The target is the hypervirulence associated protein TUDOR domain-containing protein from Polyporaceae.

Target sequence: MADKLHEGQDVSWRWGAGNAEGKIAEIIEEGKAEVTSKKGNTVTRNGRGKDDPAVIIARKGNDVVKLAHELNEVKDAE

Starting nanobody, numbered sequentially rather than by an antibody scheme: QVQLVESGGGLVQAEGSLRLSCLVSGDIFDVLYMGWYRQAPGKQREFVARINSAGIPFYADSVRGRFTISKDNSKKTLYLQMGSLQPEDTAVYYCRLLSSGIYWGQGTQVTVSS

All structures and binding changes here are computed predictions, not measurements.

## Round 1: Position 99

S99A removes the hydroxyl from the binder's Ser99, a CDR3 residue that only grazes target Lys23. Once it is made, the binder is predicted to grip about as tightly as its parent, the best design so far. Alanine also grazes Lys23, suggesting that the hydroxyl contributes little. The parent stays.

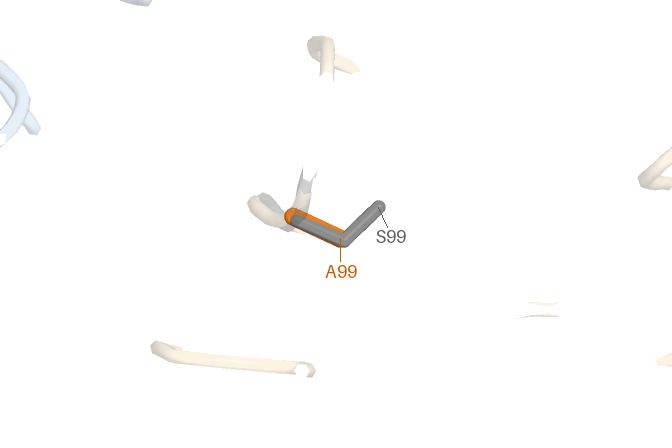
S99A, with the old side chain in gray and the new in orange; target residues, blue in these close-ups, are too distant to appear. Here and below, any dashes link polar atoms that lie close in one sampled model; only those that persist from model to model count as bonds in the text.

## Round 2: Position 54

A54G removes a CDR2 methyl group that rests against target Lys38. The binder with A54G is predicted to match the parent and is not kept. Glycine makes no lasting contact, so the methyl is probably worth little.

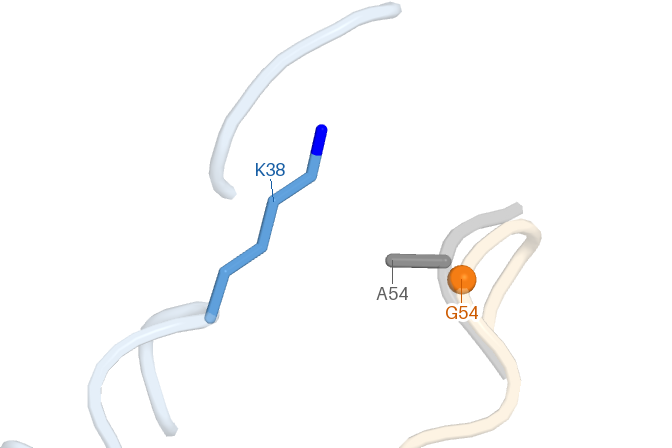
A54G beside target Lys38.

## Round 3: Position 96

R96S shortens Arg96 in CDR3, which forms a salt bridge with target Glu7 and a hydrogen bond to the backbone of target Ala25. Relative to the parent, R96S makes a poorer predicted binder and is dropped. No reliable pose emerges, plausibly because serine has neither the charge nor the reach for these bonds.

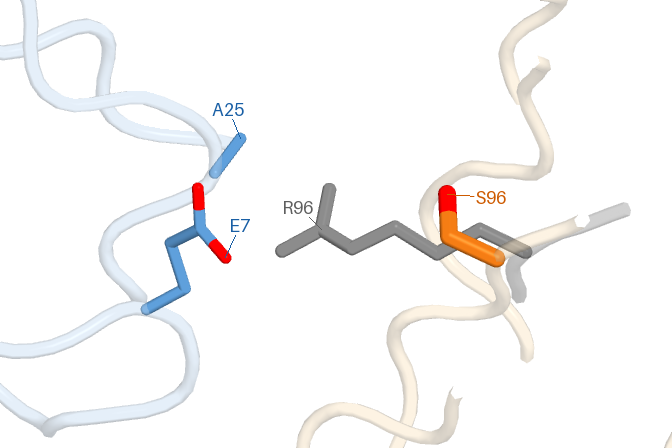
R96S with target Glu7 and Ala25.

## Round 4: Positions 33, 53 and 58

Y33R+S53T+F58V spans CDR1 and CDR2. Tyr33 lies against target Ala25 and Glu26, hydrogen-bonding to the latter; Ser53 brushes the target's Arg59–Gly61 loop; and Phe58 rests on target Glu34. Under these mutations, predicted binding is worse, so the parent stays. The complex is too uncertain to interpret, and no single mutation can be blamed.

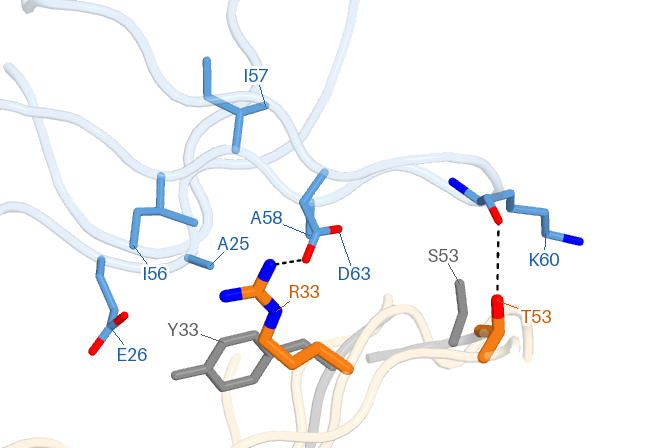
Y33R and S53T near target Ala25, Glu26, Lys60 and Asp63.

## Round 5: Position 54

A54L enlarges the CDR2 alanine that touches target Lys38. Once it is made, the binder is expected to grip more tightly than the parent, and the mutation is carried forward.

Leu54 keeps the Lys38 contact and reaches target Gly61 and Asn62. The binder's Leu32 also gains contact with target Lys60, while its Arg50 leaves target Ile56. Leucine probably helps by covering surface that alanine and glycine cannot reach, including the hydrocarbon stem of lysine.

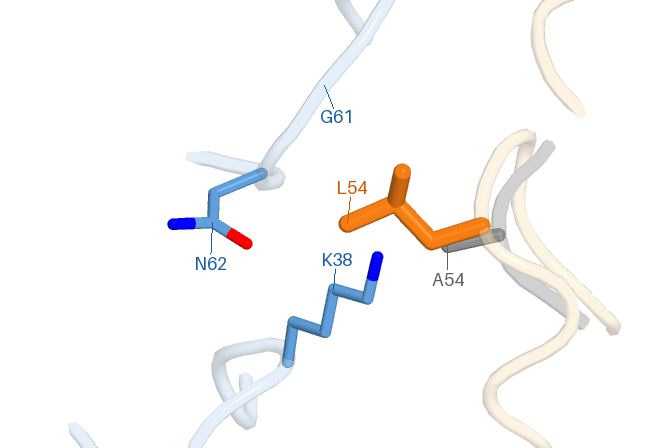
A54L with target Lys38, Gly61 and Asn62.

## Round 6: Position 96

R96Q puts a neutral amide in place of the arginine that bonds to target Glu7 and Ala25. The binder with R96Q is predicted to underperform the parent and is discarded. Its pose is uncertain. Glutamine is longer than serine and can donate hydrogen bonds, so polarity alone appears insufficient here.

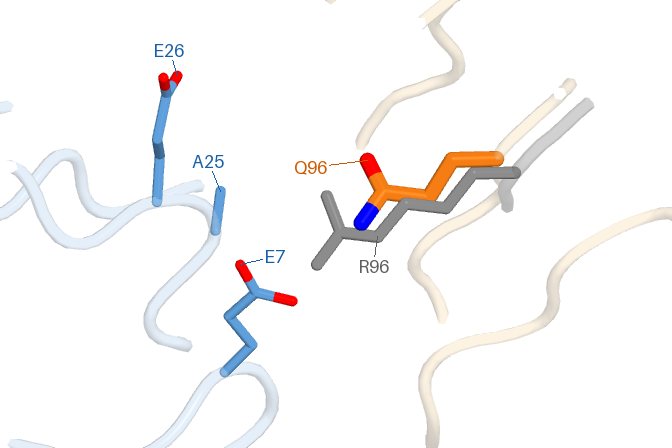
R96Q with target Glu7, Ala25 and Glu26.

## Round 7: Positions 50, 99 and 100

R50E+S99M+S100L changes Arg50 in CDR2, which in this parent forms a salt bridge with target Glu26 and a hydrogen bond to the backbone of target Glu34. Both CDR3 serines only skim target Lys23. Relative to the parent, the set makes a far poorer predicted binder and is rejected.

No dependable pose is found. Placing a negative charge near target glutamates is a plausible cause, although the bulkier CDR3 residues may contribute.

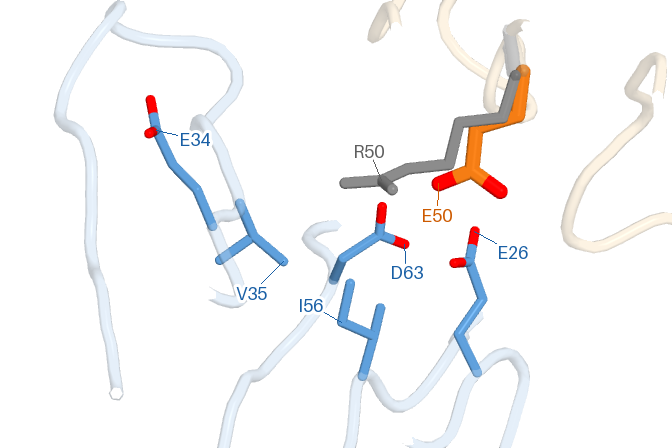
R50E laid onto the parent's pose, near target Glu26, Glu34 and Asp63.

## Round 8: Position 33

Y33M replaces the CDR1 tyrosine, which now lies against target Ala25, Glu26 and Ala58 and hydrogen-bonds to Glu26. Under Y33M, predicted binding is far better, and this variant becomes the parent.

Met33 touches just the alanines. The hydrogen bond disappears, as does the salt bridge from the binder's Arg50 to Glu26, so the contacts alone do not explain the gain. A flexible, nonpolar side chain may fit this small hydrophobic patch better than a rigid ring.

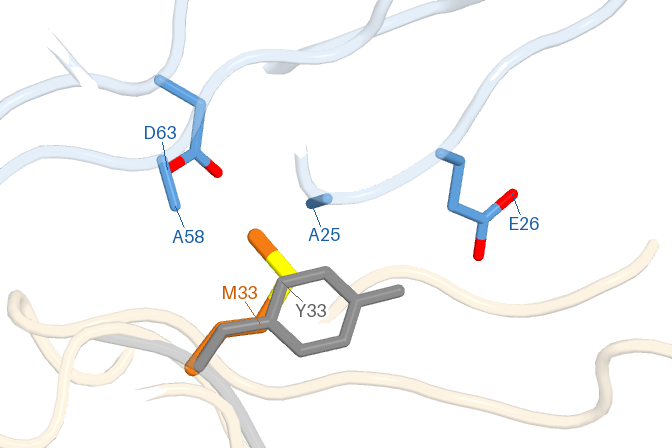
Y33M with target Ala25, Glu26 and Ala58.

## Round 9: Positions 30, 50 and 102

D30L+R50K+I102P alters all three CDRs. Asp30 forms a salt bridge with target Lys60, Arg50 bonds to the backbone of target Glu34, and Ile102 lies against target Glu7 and Gly8. Once these mutations are made, the binder is predicted to grip far more loosely, so the parent stays.

The binder cannot be placed with confidence. Lost polar bonds or a backbone constrained by proline could each be responsible.

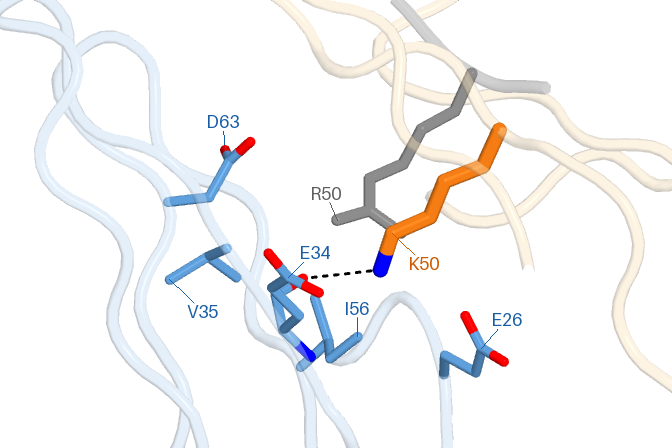
R50K near target Glu26, Glu34 and Asp63.

## Round 10: Positions 54, 58 and 102

L54A+F58N+I102G shrinks three hydrophobic residues. Leu54 covers target Lys38, Gly61 and Asn62, Phe58 meets target Glu34, and Ile102 meets target Glu7 and Gly8. The binder with this set is predicted to fall far short of the parent and is dropped.

Ala54 reaches only Lys38, Gly102 loses steady contact, and Ser53 loses its hydrogen bond to the target's Arg59 backbone. Asn58 touches target Val35 and bonds to target Thr36, while new salt bridges join binder Asp61 to target Lys32 and binder Arg64 to target Glu34. These polar gains apparently cannot replace the lost packing. Round 5 suggests that undoing Leu54 explains part of the decline.

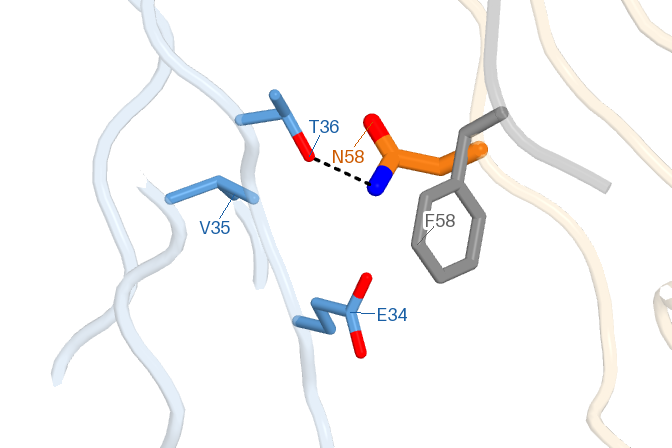
F58N with target Glu34, Val35 and Thr36.

## Round 11: Position 99

S99A returns in a parent carrying Leu54 and Met33, where Ser99 still only brushes target Lys23. Relative to this parent, it makes an equivalent predicted binder and is not kept. Alanine makes the same glancing contact, again suggesting a dispensable hydroxyl.

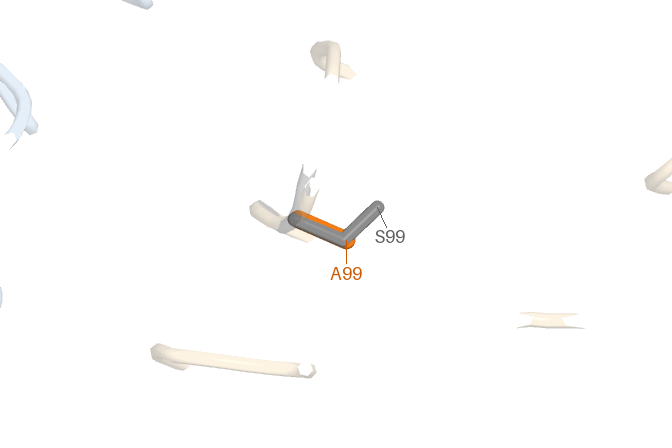
S99A, with no target residue close enough to draw.

## Round 12: Positions 53, 56 and 99

S53E+I56S+S99Q changes Ser53, now hydrogen-bonded to the backbone of target Arg59 and Gly61; the binder's Ile56, which lies on target Thr36 and Lys38; and Ser99, at the edge of target Lys23. Under these mutations, predicted binding is worse, and the parent stays.

Glu53 keeps only the Gly61 bond, Ser56 scarcely reaches Thr36, and Gln99 remains peripheral. Although the binder's Arg50 regains target Ile56, the losses in CDR2 probably outweigh this. Their separate costs are unknown.

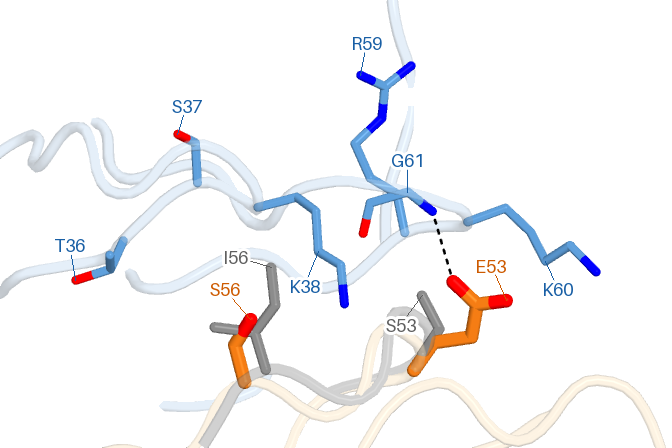
S53E and I56S with target Thr36, Lys38, Arg59 and Gly61.

## Round 13: Position 50

R50K alone keeps the positive charge of the residue that bonds to the target's Glu34 backbone. Once it is made, the binder is expected to grip more loosely than the parent, so arginine stays.

Lys50 trades that hydrogen bond for a salt bridge with target Glu26, and the binder's Met33 loses target Ala58. Charge alone seems inadequate: arginine's longer reach and broad guanidinium group may be needed to engage the backbone.

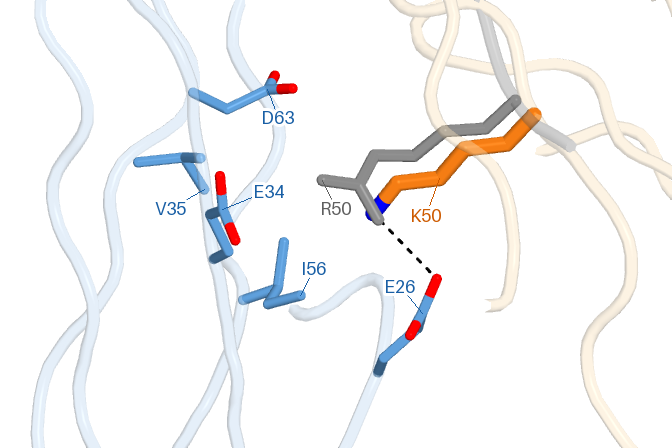
R50K with target Glu26 and Glu34.

## Round 14: Positions 28, 56 and 102

I28V+I56V+I102L makes a conservative change in each CDR. The binder's Ile28 has no lasting target contact, its Ile56 rests on target Thr36 and Lys38, and its Ile102 on target Glu7 and Gly8. The binder with this set is predicted to outbind the parent and replaces it.

Val28 stays off the interface, Val56 keeps the same partners, and Leu102 retains only Glu7. The binder's Arg50 again meets target Ile56. A subtle improvement in fit is possible, but the contacts offer no clear explanation, and no mutation can be credited individually.

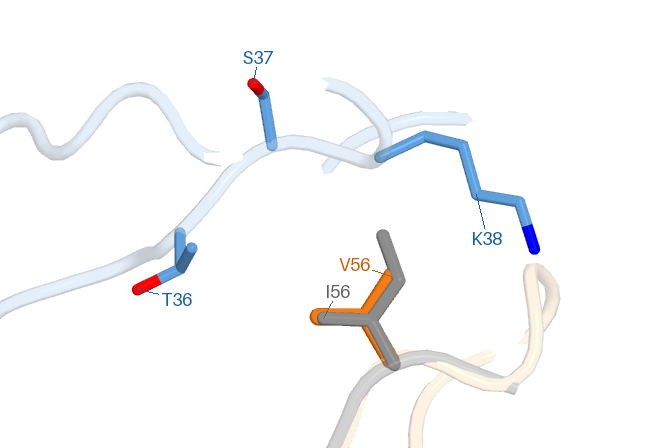
I56V with target Thr36, Ser37 and Lys38.

## Round 15: Positions 30, 32 and 54

D30S+L32Q+L54F changes Asp30, which now only grazes target Lys60, and two leucines. Leu32 covers target Lys23, Ala58, Arg59 and Lys60; Leu54 lies against target Lys38, Gly61 and Asn62, with a backbone hydrogen bond to Lys38. Relative to the parent, the set makes a far poorer predicted binder and is rejected.

Ser30 remains marginal, Gln32 makes only glancing contacts, and Phe54 keeps the packing but not the hydrogen bond. The binder's Ser53 loses its bonds to the target backbone, and its Asn52 no longer packs against target Asp63. Polar glutamine may cover the surface poorly, or the larger ring may displace CDR2.

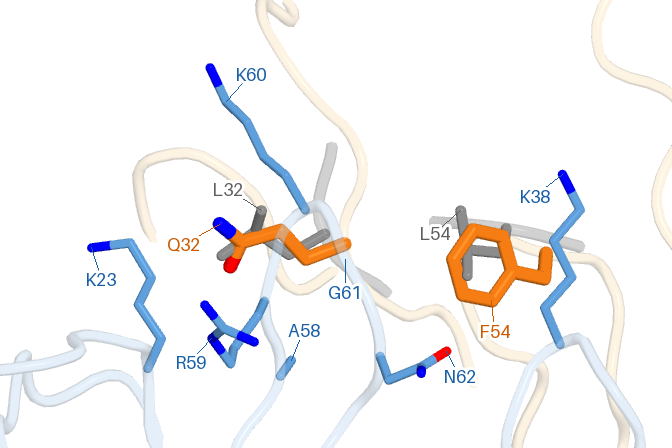
L54F and L32Q with target Lys23, Lys38 and the Ala58–Asn62 stretch.

## Round 16: Positions 50, 96 and 99

R50A+R96M+S99T replaces Arg50, which engages target Glu34 and Ile56; Arg96, which now bridges target Glu7 and Glu26 and bonds to the target's Ala25 backbone; and Ser99, which skims target Lys23. Under these mutations, predicted binding is far worse, and the parent stays. No credible pose emerges, consistent with the cost of replacing either arginine alone.

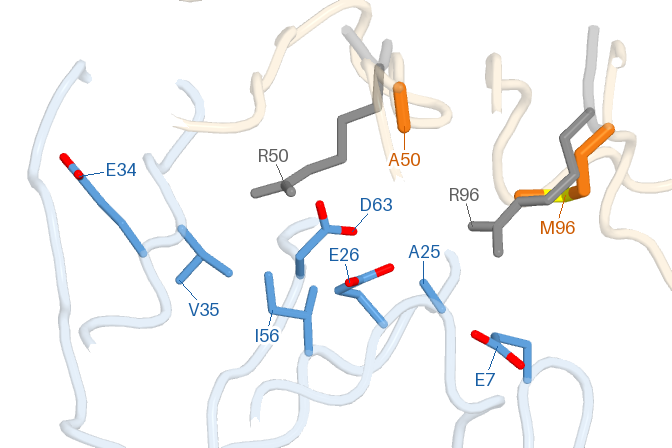
R50A and R96M with target Glu7, Ala25, Glu26 and Glu34.

## What the predictions favor

The best design carries I28V+Y33M+A54L+I56V+I102L. It has a confidently modelled interface and is predicted to bind far better than the starting nanobody.

Final sequence: QVQLVESGGGLVQAEGSLRLSCLVSGDVFDVLMMGWYRQAPGKQREFVARINSLGVPFYADSVRGRFTISKDNSKKTLYLQMGSLQPEDTAVYYCRLLSSGLYWGQGTQVTVSS

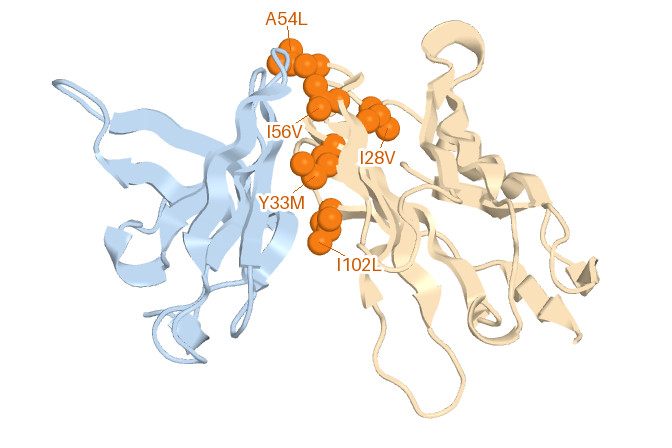
The final complex, with the target pale blue, the binder pale orange and side chains changed from the start as orange spheres.

The predictions favor two arginines on the binder: Arg96 for target Glu7, Glu26 and the Ala25 backbone, and Arg50 for the target's Glu34 backbone. Every variant replacing either fares worse, even with lysine at 50.

Around them, the target appears to prefer medium-sized nonpolar side chains. The best support is for Met33 over target Ala25 and Ala58, and Leu54 against target Lys38, Gly61 and Asn62. The binder's Leu32, Val56, Phe58 and Leu102 add packing, though they are changed only in combinations. Its Ser53 supplies a small hydrogen-bond donor to the target backbone. Its Tyr37, Asn52 and Leu98 contact target Glu26, Asp63 and Ala25, respectively, but remain untested, while position 99 accepts serine or alanine.

The predictions argue against removing the arginines, stripping away hydrophobic packing, or assuming that an extra salt bridge will make up for a poorer fit.